Researcher: The target is a DUF2187 domain-containing protein from an unclassified Enterococcus, possibly just one domain of it: MLREVEIGKEYVCQAIGFNHLVVGTIERVYTNTVMLKVDKYHKTEEKHLMACHFKVLVKYSEVLRESNALTKEQVVSL

The starting antibody Fv, numbered sequentially along its heavy (H:) and light (L:) chains, is: VH: EVQLVQSGAELKKPGESLKISCKASGYTFEYYKIVWVRQMPGEGLEWMGSIVPVVDYTRYSLSFEGRVTFSVDKSTTTAYLQWSSLKVSDSAIYYCARIEEPETGDDILDPWGQGTLVTVSS VL: DIVMTQSPSSLSASVGDRVTITCRASQSIGYQLNWYQQKPGKAPKVLIYAVDNLASGIPSRFSGSGSGSHFTLTISSLQPEDFATYYCQETLSGSGSTFGQGTKVEIK

Co-folded model of the target and the binder:
């Protein structure tokens, strides 16, 4: 769980309303959530993501890790 | 060969804590999620929740949230299930299983551990 | 939450019989349904994934069909080793999925 987030960085997140973790870039920050543009996702989430134009809300406690802190193989395994 | 080997049977009293283990071998542990499944005596399978080892992310079914804790130790490729205070109603067999994602993107539980019998009685 | 309901809860059959087990989901789950077999005292094992794909090493007498909210598992000619309990599992919820209550297949 990260205490600080940065707009423009890519993170592994559990987005509100989704069943799988997503990888995305923070575009905006709000009081209790951030808005994430999803870059990578489980294919079963695609229909849902298309409906929200690949922009999702994430609670700060659910911004888990910068994706660049993971190896390529680790990112694929999310 | 891909294997999940669970710790042995436990006989406990109500109010005691417990941590049971699920040792993975034969594959790259971080590449797959682990699920815990409960089976009460004579009953069916109950999904308890899952853990993503790469980021230590846990998801619990509503029935188990606040009742159990999942964890992993990546250095020993071991997943853990623990209770802070057991109840008689926790008496069951507990399975760990690996979530395998074939090319179709559907999650399969394969393999399963052999199960750990937990008996809680006063 | 998605509720998975199997029928029948149990059945008795003879070797050689054709056995059909049904599974209903409380909402549409598309093709996101697996079947597992569990023998007494053993861990479950996967039989079929994504409705109709046989898992590795599973005999061709096992087959699955269905879509949406209604699914079937069929054993075309029951063998002695097929007496077990069978479970369906929805995978729509991903890491939060649920099982049906099980169908026990017994020797007549």
């Amino acid at each position: 769980m990260l205490r600080e987030v940065e707009i423009g960085k890519e993170y592994v997140c559990q987005a509100i309303g989704f069943n799988h973790l997503v990888v995305g870039t923070i575009e905006r920050v709000y009081t209790n959530t951030v808005m994430l543009k999803v870059d990578k996702y489980h294919k079963t989430e695609e229909k849902h993501l298309m409906a929200c134009h690949f922009k999702v809300l994430v609670k700060y406690s659910e911004v888990l890790r910068e994706s660049n802190a993971l190896t390529k193989e680790q990112v694929v395994s999310l | 060969e891909v294997q999940l080997v669970q710790s042995g049977a436990e006989l406990k009293k109500p109010g005691e804590s417990l941590k049971i283990s699920c040792k993975a071998s034969g594959y790259t542990f971080e590449y797959y999620k682990i699920v815990w499944v409960r089976q009460m005596p004579g009953e069916g399978l109950e999904w308890m929740g899952s853990i993503v080892p790469v980021v230590d992310y846990t998801r619990y079914s509503l029935s188990f949230e606040g009742r159990v804790t999942f964890s992993v130790d990546k250095s020993t490729t071991t997943a853990y299930l623990q209770w802070s205070s057991l109840k008689v109603s926790d008496s069951a067999i507990y399975y760990c299983a690996r979530i395998e994602e074939p090319e179709t993107g559907d999650d399969i539980l394969d393999p399963w551990g052999q199960g750990t019998l937990v008996t809680v009685s006063s | 939450d998605i509720v998975m309901t199997q029928s029948p809860s149990s059945l008795s059959a003879s070797v050689g019989d054709r056995v059909t087990i049904t599974c209903r989901a409380s909402q549409s789950i598309g093709y996101q349904l697996n079947w597992y077999q569990q023998k007494p005292g053993k861990a479950p094992k996967v039989l079929i994934y994504a409705v109709d794909n046989l898992a590795s090493g599973i005999p061709s007498r096992f087959s699955g069909s269905g879509s949406g909210s209604h699914f079937t598992l069929t054993i075309s000619s029951l063998q002695p080793e097929d007496f077990a309990t069978y479970y369906c599992q929805e995978t729509l919820s991903g890491s939060g999925s649920t099982f049906g209550q099980g169908t026990k297949v017994e020797i007549k």

Modeller: All structures and binding outcomes here are computed rather than measured.

Researcher: What does H:Y31E+H:V54P do?

Modeller: It gives a large predicted loss, with no reliable pose. In CDR-H1, H:Y31 rests against the target's E73 and S77. In CDR-H2, H:V54 packs against L70, Q74 and L78, and its backbone hydrogen-bonds to R65. Glutamate might repel E73 and proline might distort the loop, but their effects cannot be separated.

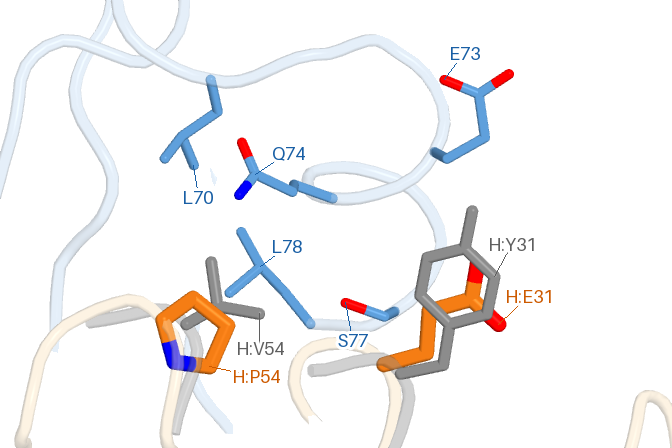
H:Y31E+H:V54P is overlaid on the earlier pose near L70, E73, Q74, S77 and L78, with old side chains gray, new ones orange and target residues blue. These views use one predicted model apiece and draw its polar contacts as dashes; the text counts only contacts that most of the models share.

Researcher: And H:V54L+H:E103S?

Modeller: That is a predicted gain, and it becomes the working design. H:L54 keeps L70 and Q74 but gives up L78 and the R65 bond, while position 103 in CDR-H3 loses its backbone bond to K43. Elsewhere, H:K33 now packs against L78, H:R59 hydrogen-bonds to Q14, and H:E101 to H42. The benefit may come from this rearrangement, with neither substitution creditable alone.

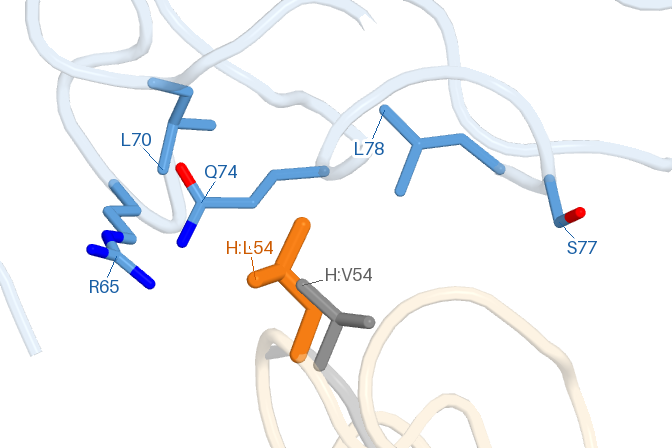
H:V54L is shown with target R65, L70, Q74, S77 and L78.

Researcher: How does H:Y31A fare on top of that?

Modeller: It brings a predicted gain and is carried forward. The tyrosine lay against E73 and Q74, its backbone bonded to S77. Alanine contacts Q74 and V76 and makes a backbone-to-backbone bond with S77. H:Y32 also reaches V76, H:V55 meets V12, and H:L54 recovers its R65 bond, although the H:L54–Q74 and H:E101–H42 contacts go. A small side chain probably lets the target's C-terminal tail settle closer.

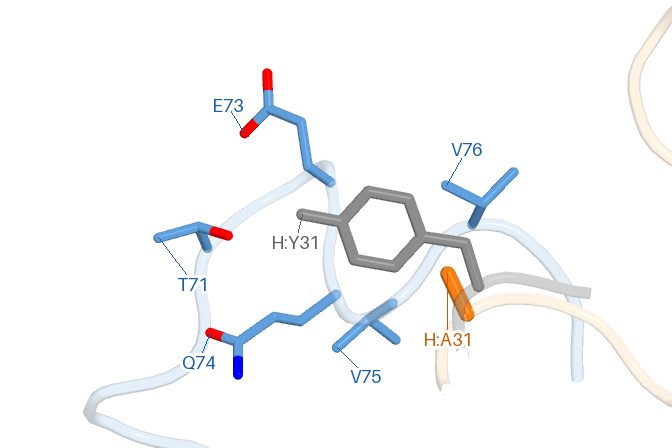
H:Y31A is shown with target T71, E73, Q74, V75 and V76.

Researcher: What about H:Y32K+L:L92F?

Modeller: The pair produces a predicted loss. H:Y32 packed against V76, whereas lysine only grazes S77, and H:A31 loses its packing on Q74 and V76. In CDR-L3, position 92 goes from no stable contact to a backbone bond with N19. A loosened hold on the tail may outweigh that, though either substitution could contribute.

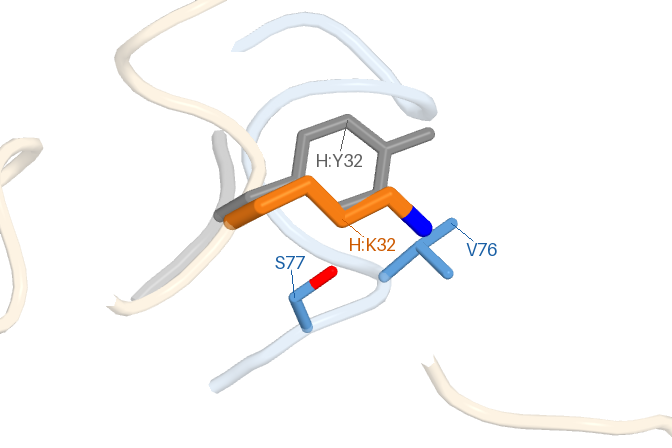
H:Y32K is shown with target V76 and S77.

Researcher: What happens with H:E101L+H:P102A in CDR-H3?

Modeller: A predicted gain makes this the working design. H:E101 lay against S77, and leucine packs against V76 instead, a natural hydrophobic match. Position 102 has no lasting contact either way. H:K33 picks up S77, H:L54 picks up V75, and H:E30 trades its Q74 hydrogen bond for a salt bridge with R65. The leucine is a plausible cause, but removing proline could also matter.

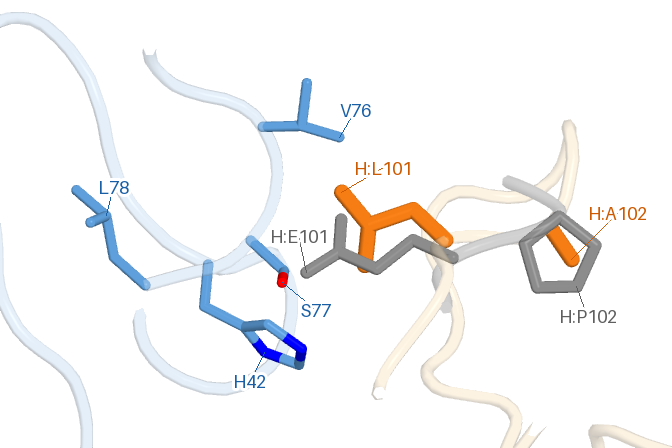
H:E101L+H:P102A is shown with target H42, V76, S77 and L78.

Researcher: And H:Y32K+H:G105P?

Modeller: The predicted loss is large, and no dependable pose emerges. Lysine again replaces the ring that contacts V76. H:G105 only brushes H42 and K43, but proline could forbid a backbone shape that CDR-H3 needs. Both designs containing H:Y32K lose ground, though neither isolates it.

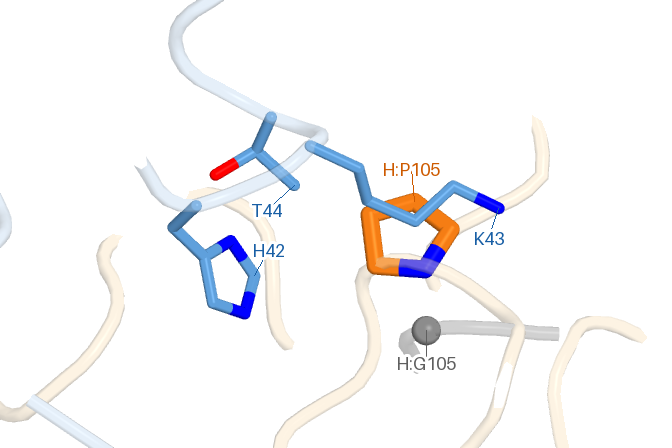
H:G105P is overlaid on the earlier pose near target H42, K43 and T44.

Researcher: What does L:L92S do?

Modeller: The prediction is essentially unchanged, so the working design stays. Leucine skims N19 and T44, and serine makes no stable contact. Those light touches appear to contribute little.

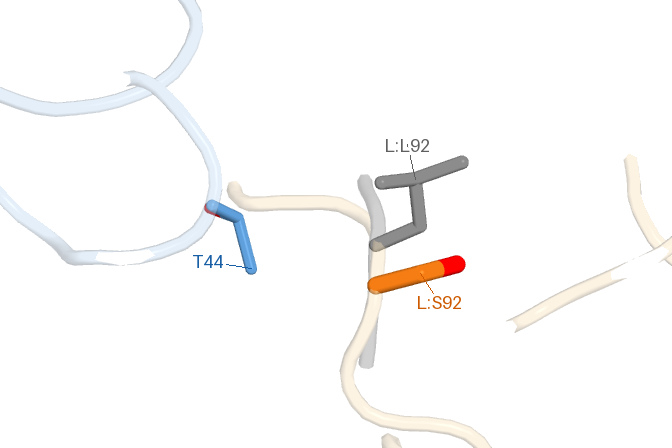
L:L92S is shown with target T44.

Researcher: How about H:L109D?

Modeller: It causes a large predicted loss and leaves no trustworthy pose. H:L109 has no persistent target contact, so the interface does not explain this. The leucine may support the base of CDR-H3 or the pairing of the chains, where a partly buried charge would be costly.

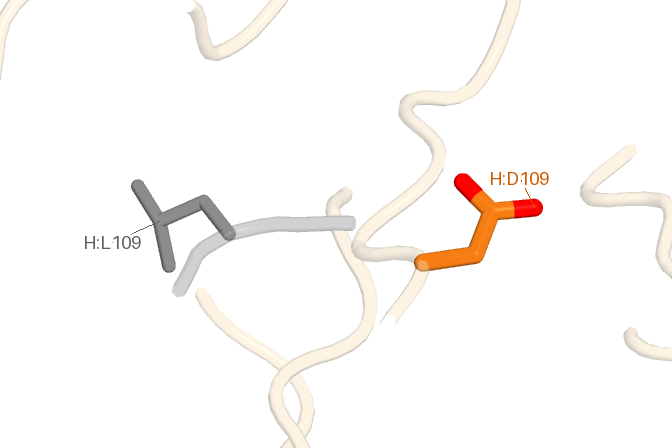
H:L109D is overlaid on the earlier pose, with no target residue near enough to draw.

Researcher: And L:D52S in CDR-L2?

Modeller: Predicted binding holds level, and the substitution is not kept. Neither aspartate nor serine engages the target, so this charge seems dispensable.

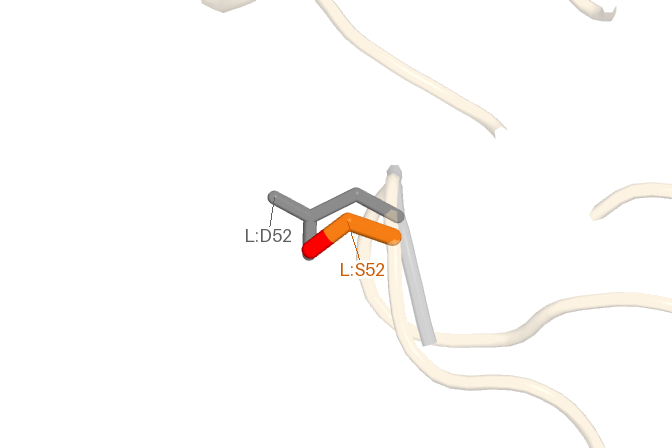
L:D52S is shown with no target residue close enough to draw.

Researcher: What if the two substitutions are L:D52S+L:T91A?

Modeller: There is again no real predicted change. Position 52 stays out of contact, and position 91 in CDR-L3 grazes T44 as either threonine or alanine. H:Y57 adds packing against E62, but the working design is not displaced.

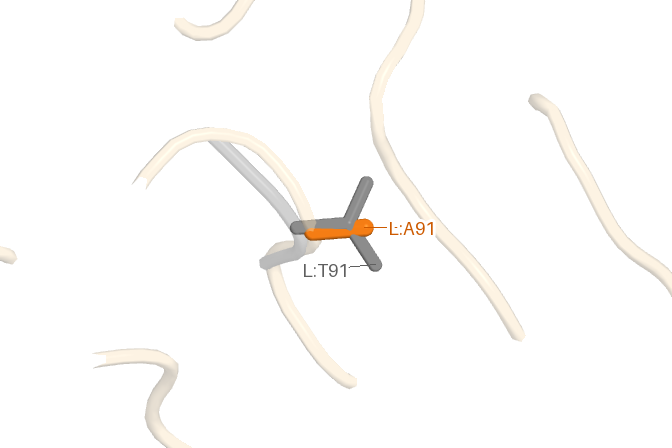
L:T91A is shown without any target residue in drawing range.

Researcher: How does H:T58I+L:L92S come out?

Modeller: It comes out as a large predicted loss. Position 58 in CDR-H2 makes no stable contact before or after, and position 92 sheds its light touches. Yet the H:E30–R65 salt bridge disappears, along with H:A31's V76 packing and backbone-to-backbone bond to S77. Since L:L92S alone is neutral, suspicion falls on H:T58I or the combination, perhaps through a shift in the neighbouring loops.

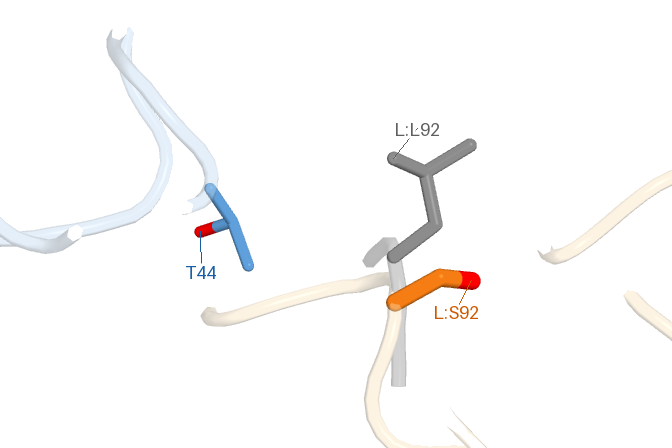
L:L92S is shown beside target T44.

Researcher: And H:L109D+L:Y31N?

Modeller: A large predicted loss follows, without a credible pose. Neither H:L109 nor L:Y31, in CDR-L1, holds the target directly. H:L109D does similar damage alone, so this says little about L:Y31N.

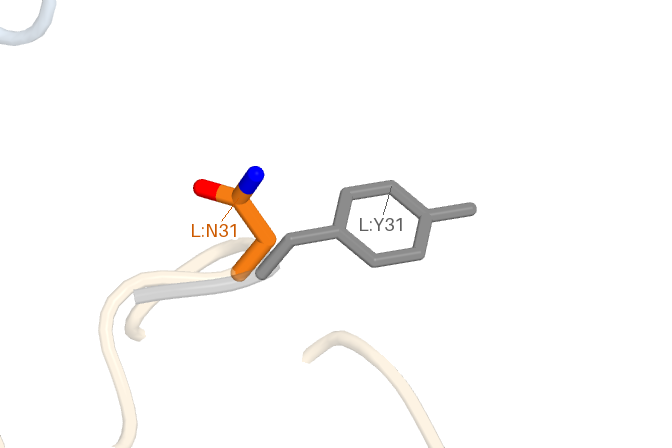
L:Y31N is overlaid on the earlier pose, with no target residue near enough to draw.

Researcher: What about H:D110V+L:T91A?

Modeller: The prediction barely moves, and neither is retained. Position 110 in CDR-H3 stays clear of the target, and position 91 loses its faint T44 contact. H:Y57 again gains packing against E62, with no evident benefit.

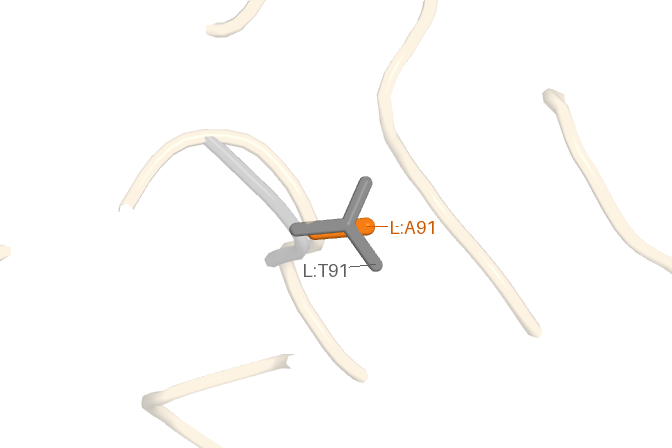
L:T91A is shown with no target residue nearby to draw.

Researcher: And H:D110V by itself?

Modeller: It yields neither a predicted gain nor a loss, so the working design stands. Neither residue makes a lasting target contact. Position 110 seems to tolerate losing its charge, whereas its neighbour 109 does not tolerate becoming aspartate.

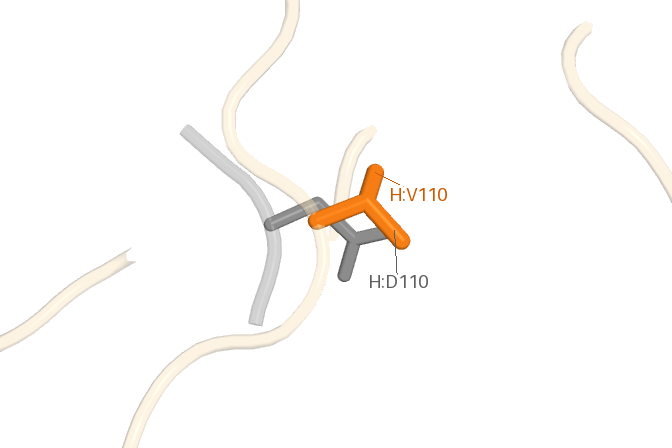
H:D110V is shown with no target residue within drawing range.

Researcher: What does H:Y57I+H:D107R do?

Modeller: The result is a large predicted loss, with no reliable pose. H:Y57 in CDR-H2 packs against Q14, L21 and L64 and hydrogen-bonds to E62, while H:D107 in CDR-H3 packs against and hydrogen-bonds to H42. Isoleucine lacks the ring and hydroxyl, and arginine reverses the charge near H42 and K43. Either could be responsible.

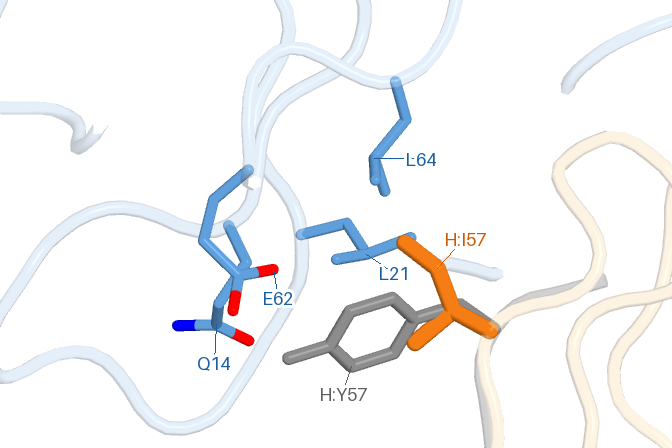
H:Y57I is overlaid on the earlier pose near target Q14, L21, E62 and L64.

Researcher: Which design is best overall?

Modeller: The one carrying H:Y31A+H:V54L+H:E101L+H:P102A+H:E103S, a large predicted gain over the start, with a moderately confident interface: VH: EVQLVQSGAELKKPGESLKISCKASGYTFEAYKIVWVRQMPGEGLEWMGSIVPLVDYTRYSLSFEGRVTFSVDKSTTTAYLQWSSLKVSDSAIYYCARIELASTGDDILDPWGQGTLVTVSS VL: DIVMTQSPSSLSASVGDRVTITCRASQSIGYQLNWYQQKPGKAPKVLIYAVDNLASGIPSRFSGSGSGSHFTLTISSLQPEDFATYYCQETLSGSGSTFGQGTKVEIK

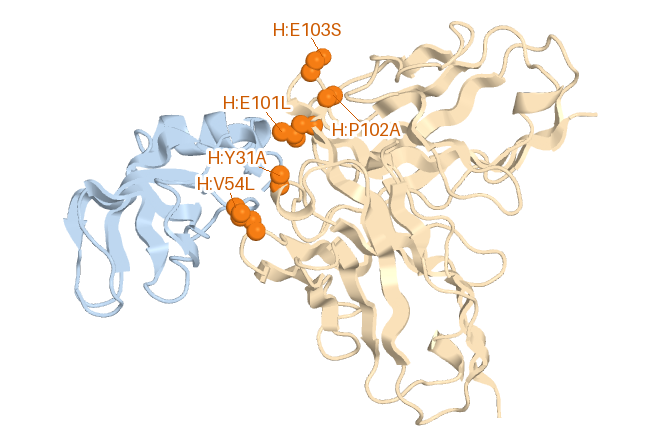
The final complex has the target in pale blue, the binder in pale orange and the substituted side chains as orange spheres.

Researcher: What does this target want from a binder?

Modeller: The predictions favor a heavy-chain grip on the tail from V75 to L78. That means a small residue at H:31, with its backbone bonded to the tail, hydrophobic side chains at H:32, H:54 and H:101, and H:K33 against S77 and L78. Alongside, H:V52, H:V55 and aromatic H:Y57 cover the patch of V12, L21 and L64. Polar partners complete the modelled site: H:E30 with R65, H:R59 with Q14 and N19, H:D106 with K43, and H:D107 with H42. Of these preferences, only alanine at H:31 rests on a single substitution.

The light chain contributes little direct contact, mainly L:Q32 against T44. The predictions argue against aspartate at H:109 and, less certainly because they come in pairs, against glutamate at H:31, lysine at H:32, proline at H:54 or H:105, isoleucine at H:57 or H:58, and arginine at H:107.